Engineer: The target is Cmr5, a CRISPR type III-B protein from Thermosphaera aggregans. Its site is mostly helical, with aromatic and aliphatic patches bordered by charges.

Target sequence: MKSLVDKYEETLSQAKIAAGYIGVDDNRVMVFLKGLDKLLEESVFLTLNPDKFSKKYLTSDLGRFVRAYYSYLKIIGIPYLIELLEELLKKLENSTCKDCVDKTRSLITSFNQLLGTLRSREELP

Starting minibinder: MSERERERERERLRERNERYEKRVEEYKKFLREVFKENMEEIKEHAKDMSKEERKEAIEHLKFIAYIPKVSMRQIRELRELVEKLSKSS

Co-folded model of the target and the binder:
Amino acid sequence: MKSLVDKYEETLSQAKIAAGYIGVDDNRVMVFLKGLDKLLEESVFLTLNPDKFSKKYLTSDLGRFVRAYYSYLKIIGIPYLIELLEELLKKLENSTCKDCVDKTRSLITSFNQLLGTLRSREELP
Amino acid sequence: MSERERERERERLRERNERYEKRVEEYKKFLREVFKENMEEIKEHAKDMSKEERKEAIEHLKFIAYIPKVSMRQIRELRELVEKLSKSS
């Protein structure tokens, strides 16, 4: 049975494998972008389901930890990630990989939506 | 675009990346402190928890502490990809 940590390590391993194969080949860029879907999926899941990770076993300090992670994503992590994705999109502008361009745009849209969700939650700093 | 303009853009990106790394390191220090406090709180309430409840609480704390590290790693890897593509073009 796979733990939550093991599932996240598999996501990281897939992204790392994709990064190891990236040599500016269109298919390798797409594999890397699909790896970022896992980060998005986990971040959306955590945002929508805080009870799964906090309520049964939490002290007040563990609740602070979960809120600190959401604050990191809101203030630092996702804004920087979006900047990097926009730069990637510029590098792909003349690329023949239409799917790479479309996926990069989709990720930018999705992470902006997640950022908006995080910013609308008043319990987060 | 002139070489002077390209040099200014490279410097701007370097400064942005350095600011990100500095903020990330400050945040990692904060998260480590909060992790230690939460682990101590779990130990303090261990008498009120079953063996299985303690195991699950520790597993959740490990997972929550691990997610920021994964996100930071993936973001760094994206930066490296963008830099590789800049060298190729």

What are we judging by?

Analyst: All structures and outcomes are computed, from assessing predicted binding interfaces rather than from measurements. Each candidate mutates the parent, the best binder so far.

Engineer: How do alanine 57 to glycine, phenylalanine 63 to methionine and leucine 81 to isoleucine fare?

Analyst: Computed binding goes down. Phe63 lies against target Leu4, Val5, Tyr8 and Phe53, whereas methionine keeps only Leu4. Ile81 retains target Phe32 but trades Ile22 and Leu88 for Ala19. Lost hydrophobic packing may be responsible, and the parent stays.

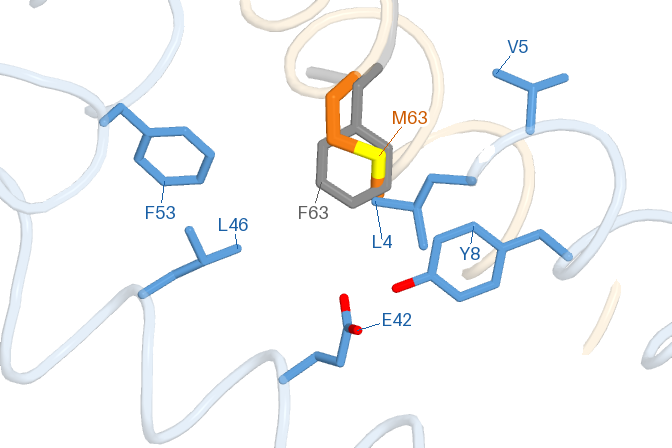
Phenylalanine 63 to methionine near target Leu4, Tyr8 and Phe53, with the old side chain gray, the new orange and target residues blue. In every panel, a dashed line is a polar contact in that particular model; the text follows the consensus of the predictions, so the two can differ.

Engineer: What about phenylalanine 30 to tyrosine, histidine 60 to serine and isoleucine 64 to methionine?

Analyst: The modelled interface improves, making this the parent. Met64 keeps target Phe53 and Phe65 and adds Val66, so a longer, flexible chain may fill that patch better. Tyr30 still meets target Ala68, and Ser60 gives up only glancing contacts. No mutation earns sole credit.

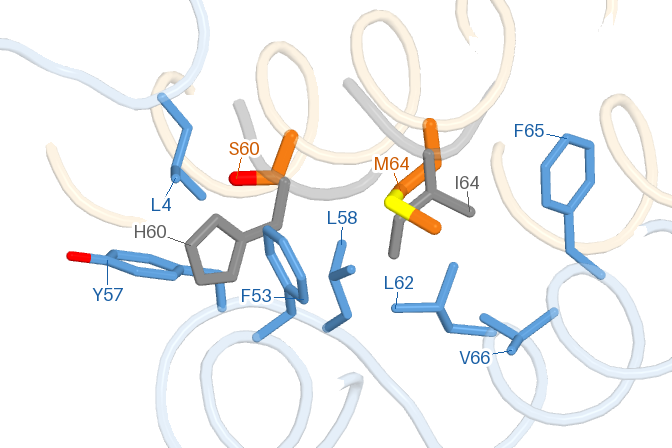
Isoleucine 64 to methionine and histidine 60 to serine near target Phe53, Phe65 and Val66.

Engineer: And valine 34 to tyrosine, histidine 45 to arginine and proline 68 to alanine?

Analyst: The predicted effect is strongly negative. Tyr34 hydrogen-bonds to target Asp61 and Arg64 but loses valine's contact with Phe65. Arg45 gains a salt bridge to target Asp61, and Ala68 stays against Tyr69. The polar gains apparently fail to compensate.

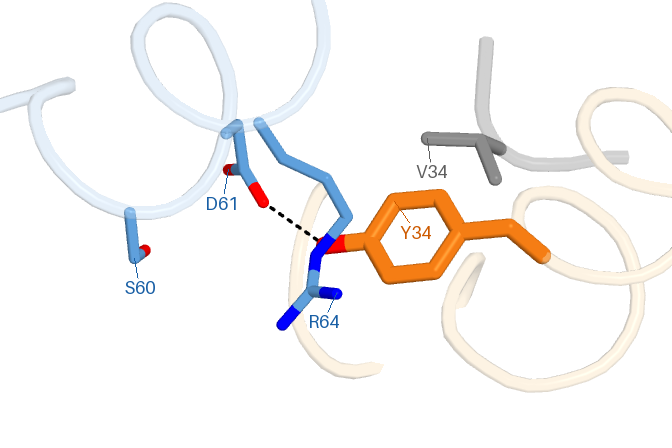
Valine 34 to tyrosine near target Asp61 and Arg64, with the old binder overlaid on the new pose.

Engineer: What comes of glutamate 56 to glutamine and lysine 69 to proline?

Analyst: Computed binding drops sharply, leaving no reliable placement. In the parent, Glu56 touches target Tyr57, while Lys69 has no lasting contact. Proline lacks a backbone amide hydrogen and might distort the binder's second helix.

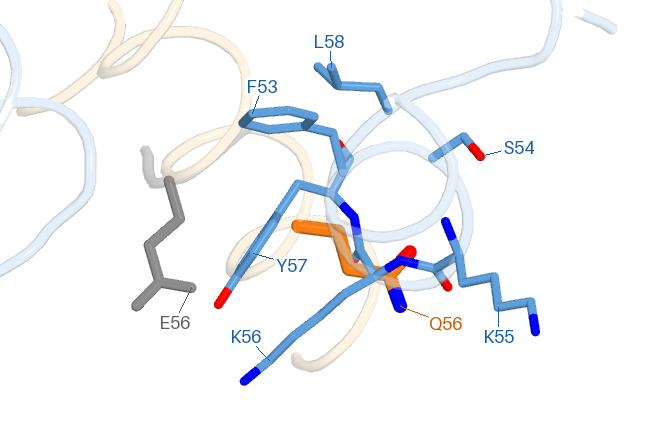
Glutamate 56 to glutamine near target Tyr57, superimposed on the parent's pose.

Engineer: Suppose phenylalanine 63 to methionine accompanies lysine 69 to proline?

Analyst: That is predicted to be highly deleterious, with the docking uncertain. It removes the ring covering target Leu4, Val5, Tyr8, Leu46 and Phe53. Pro69 is common to both unplaced candidates, which casts suspicion on it.

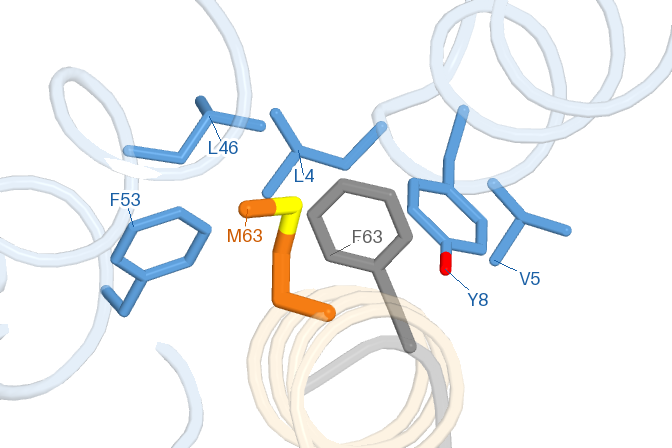
Phenylalanine 63 to methionine near target Tyr8 and Leu46, superimposed on the parent's pose.

Engineer: How about tyrosine 27 to aspartate and leucine 81 to isoleucine?

Analyst: The modelled interface deteriorates. Tyr27 hydrogen-bonds to target Ser71 and rests on Tyr72 and Ile76; short, charged aspartate merely grazes Tyr72. Ile81 again loses target Ile22 and Leu88. Either loss could matter.

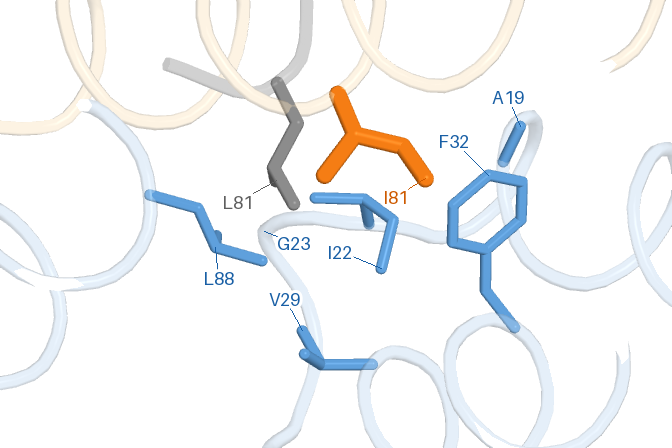
Leucine 81 to isoleucine near target Ala19, Ile22, Phe32 and Leu88.

Engineer: Take arginine 16 to histidine, valine 24 to isoleucine and arginine 73 to serine.

Analyst: Computed binding falls steeply, and the model cannot settle on an arrangement. Arg16 forms salt bridges with target Glu83 and Glu87, which shorter, mostly neutral histidine would struggle to replace. Val24 and Arg73 have only marginal contacts in the parent.

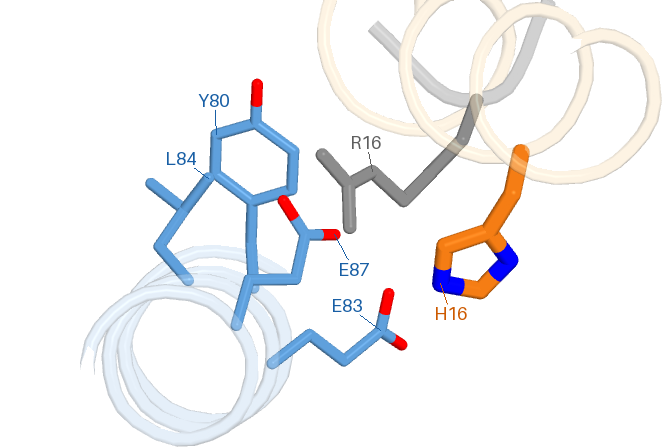
Arginine 16 to histidine near target Glu83 and Glu87, superimposed on the parent's pose.

Engineer: What happens with glutamate 56 to glutamine and proline 68 to alanine?

Analyst: The predicted effect is positive, and both carry forward. Gln56 lets go of target Tyr57, while Ala68 preserves the contact with Tyr69. Binder Leu13 now reaches target Glu87, although hydrogen bonds to Tyr72 and Tyr80 disappear. These contacts offer no clear explanation; alanine may suit the helix better. Both mutations appeared in earlier setbacks, which points toward their partners there.

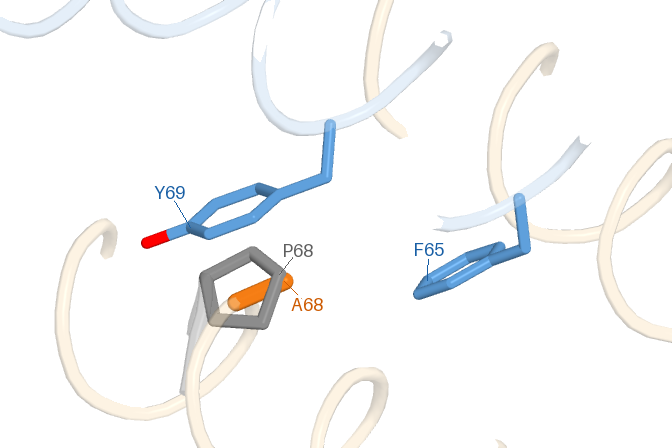
Proline 68 to alanine near target Phe65 and Tyr69.

Engineer: Do arginine 4 to glycine and glutamate 59 to lysine change anything?

Analyst: They are predicted to be neutral, so the parent stays. Neither position holds a steady target contact before or after.

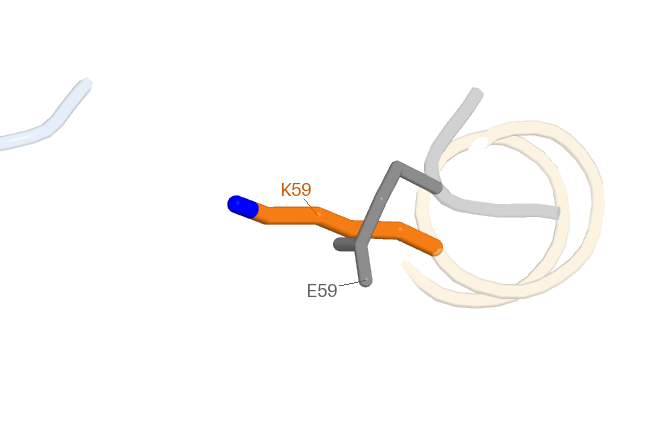
Glutamate 59 to lysine, with no target residue close enough to draw.

Engineer: And leucine 13 to lysine, valine 34 to tyrosine and glutamate 59 to lysine?

Analyst: The modelled interface deteriorates badly. Lys13 gains a salt bridge with target Glu87 but approaches the like-charged Lys91. Lys59 remains out of contact. Tyr34 again hydrogen-bonds to target Arg64 and abandons Phe65, suggesting a poor fit, though it never appears alone.

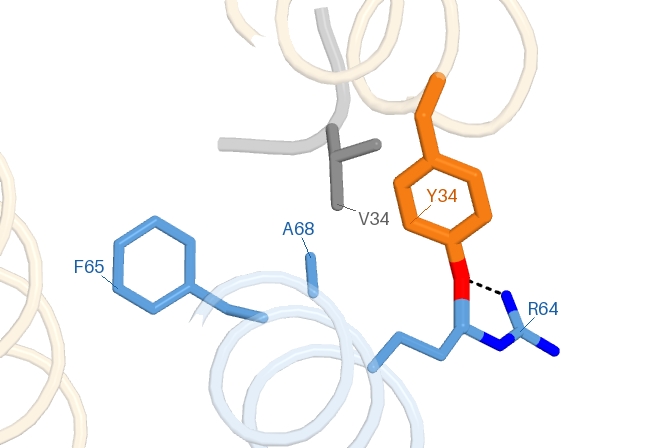
Valine 34 to tyrosine near target Arg64, Phe65 and Ala68.

Engineer: What of asparagine 17 to threonine, glutamate 21 to arginine and methionine 72 to arginine?

Analyst: Computed binding goes far down, with no dependable bound structure. In the parent, Asn17 and Glu21 touch target Tyr80, the glutamate through a hydrogen bond too, and Met72 lies on Tyr72. Adding positive charges against these rings may be costly.

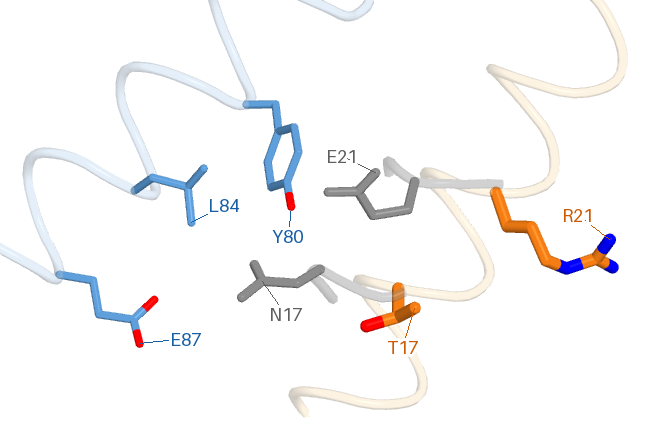
Asparagine 17 to threonine and glutamate 21 to arginine near target Tyr80, superimposed on the parent's pose.

Engineer: How do arginine 73 to tyrosine and valine 82 to histidine do?

Analyst: Their predicted effect is negative. Tyr73 keeps target Leu12 and adds Tyr8, while His82 adds Lys91 and a hydrogen bond to the Leu88 backbone. However, binder Phe63 loses target Tyr8, so the added rings may disturb existing packing.

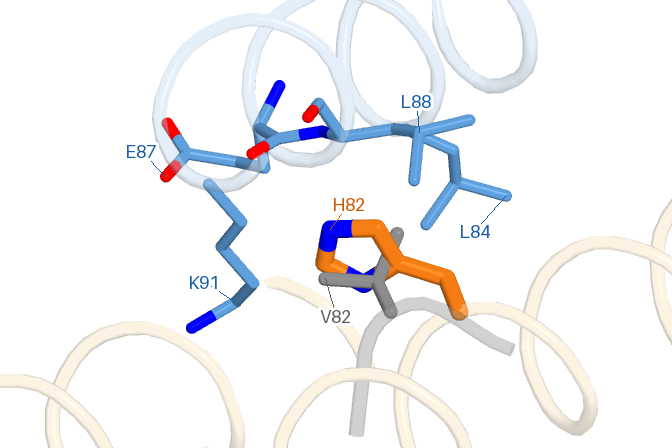
Valine 82 to histidine near target Glu87, Leu88 and Lys91.

Engineer: Consider valine 24 to tryptophan and valine 34 to isoleucine.

Analyst: Computed binding declines. Trp24 presses on target Tyr72 and Ile76, which valine only brushes, and Ile34 retains Arg64 and Phe65. Binder Tyr27 loses its hydrogen bond to the target's Ala68 backbone, but the contacts leave the decline largely unexplained.

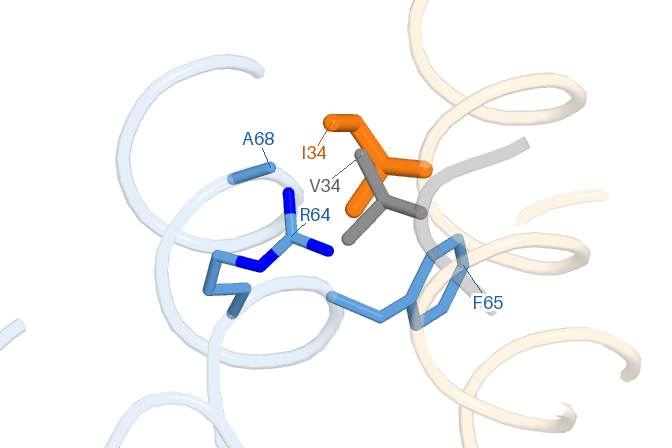
Valine 34 to isoleucine near target Arg64 and Phe65.

Engineer: And methionine 72 to isoleucine with arginine 79 to lysine?

Analyst: The modelled interface is about as good, and the parent is retained. Ile72 still meets target Tyr72, and Lys79 still meets Leu84. Both preserve the original chemical character.

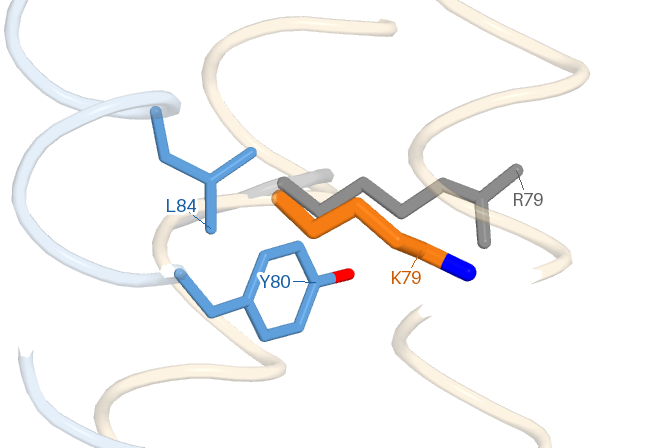
Arginine 79 to lysine near target Tyr80 and Leu84.

Engineer: What about glutamate 21 to aspartate and valine 24 to leucine?

Analyst: The predicted effect is neutral. Shorter Asp21 loses target Tyr80, but binder Asn17 picks up a hydrogen bond to it, and Leu24 settles against target Tyr72. These shifts may cancel, and neither mutation is kept.

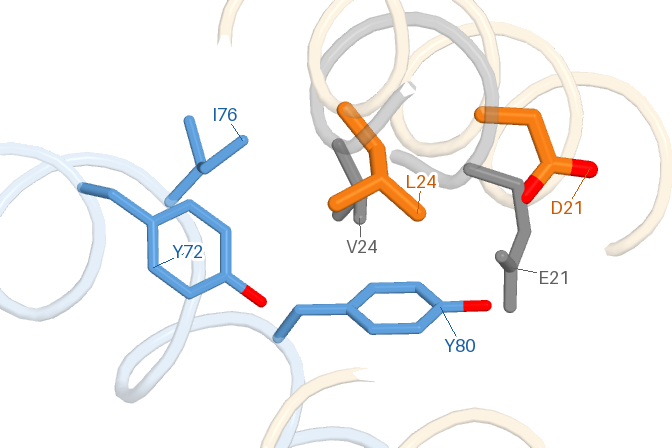
Valine 24 to leucine and glutamate 21 to aspartate near target Tyr72, Ile76 and Tyr80.

Engineer: Then arginine 23 to lysine and arginine 73 to glutamate?

Analyst: Computed binding holds level, leaving the parent in place. Lys23 maintains contact with target Ile76. Glu73 keeps target Leu12 and removes a like-charge pairing with Lys16, suggesting that repulsion costs little.

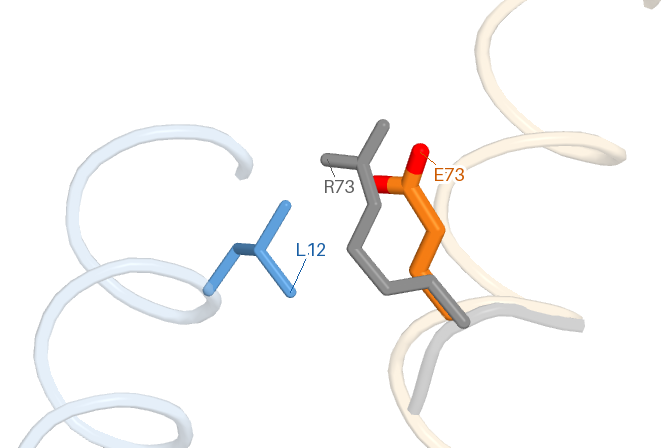
Arginine 73 to glutamate near target Leu12.

Engineer: How do leucine 31 to glutamate, leucine 81 to lysine and serine 86 to glycine turn out?

Analyst: They are predicted to be severely deleterious, and the binder's position becomes uncertain. Leu31 covers target Phe65 and Ala68, while Leu81 sits among Ile22, Phe32 and Leu88, so charges probably suit these nonpolar patches poorly. Glycine also removes the hydroxyl that bonds to target Lys91.

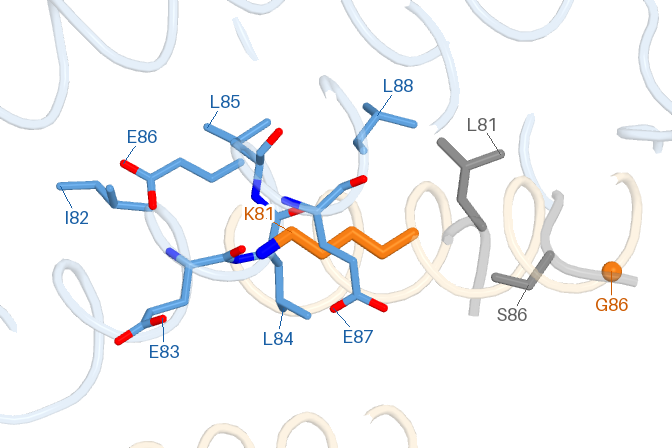
Leucine 81 to lysine and serine 86 to glycine near target Leu84, Leu85 and Leu88, superimposed on the parent's pose.

Engineer: What about tyrosine 20 to methionine, leucine 31 to asparagine and valine 82 to phenylalanine?

Analyst: The predicted effect is heavily negative, without a trustworthy binding mode. Tyr20's ring against target Tyr80 and Glu83 is removed, and position 31 again turns polar beside Phe65. Phenylalanine may also crowd target Glu87 and Leu88, where valine fits.

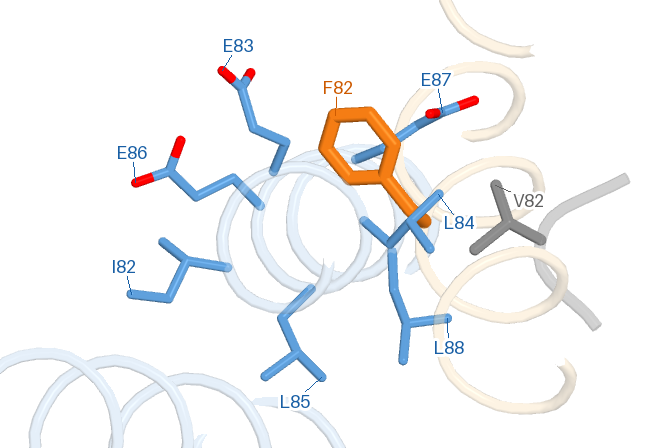
Valine 82 to phenylalanine near target Glu87 and Leu88, superimposed on the parent's pose.

Engineer: And tyrosine 30 to valine, leucine 61 to phenylalanine and phenylalanine 63 to leucine?

Analyst: The modelled interface deteriorates. Val30 loses a faint contact with target Ala68, and Phe61 stays on Phe65. Leu63 keeps target Leu4 but loses Val5, Tyr8 and Leu46. As with methionine, the patch seems to miss a broad ring.

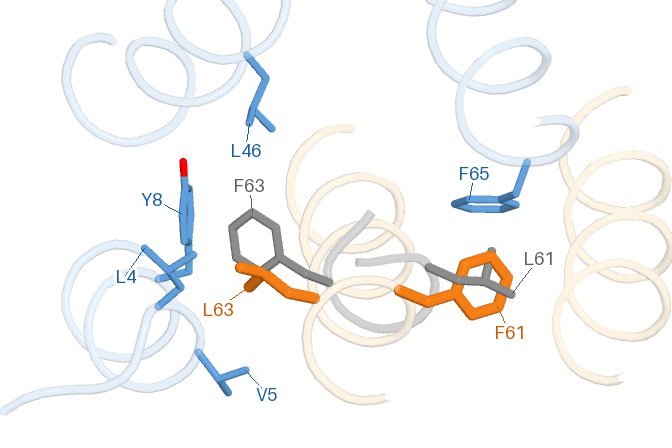
Phenylalanine 63 to leucine and leucine 61 to phenylalanine near target Leu4, Tyr8 and Phe65.

Engineer: Which design comes out best?

Analyst: The one carrying Tyr30, Gln56, Ser60, Met64 and Ala68. Its interface is confidently modelled, and its predicted binding exceeds the starting design's.

Final sequence: MSERERERERERLRERNERYEKRVEEYKKYLREVFKENMEEIKEHAKDMSKEERKQAIESLKFMAYIAKVSMRQIRELRELVEKLSKSS

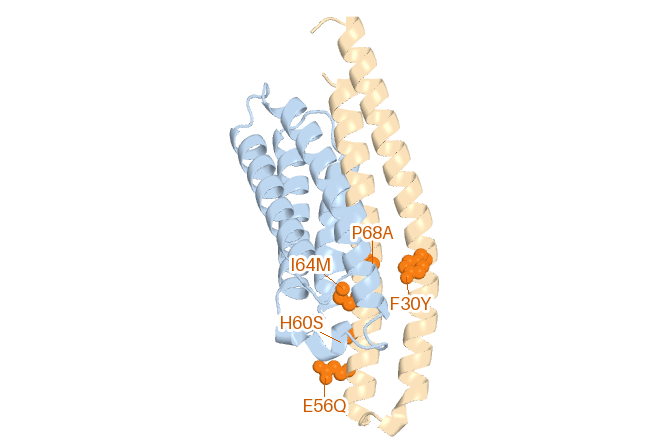
The final complex, with the target pale blue, the binder pale orange and side chains differing from the start as orange spheres.

Engineer: What does this target want from a binder?

Analyst: Because mutations came in groups, each preference is an inference. The predictions favor close hydrophobic packing: aromatic Phe63 against target Leu4, Val5 and Tyr8; flexible Met64, nonpolar Leu31 and compact Val34 around target Phe65; and Leu81 among target Ile22, Phe32 and Leu88. They also favor the rings of Tyr20 and Tyr27 beside target Tyr80 and Tyr72, Ala68 against target Tyr69, and positive Arg16 facing target Glu83 and Glu87.

Binder positions 4, 23, 59 and 79 appear tolerant of the changes tried. The predictions argue against proline at 69, polar or charged side chains at 31 and 81, large rings at 24, 34 and 82, and giving up nonpolar packing for extra hydrogen bonds.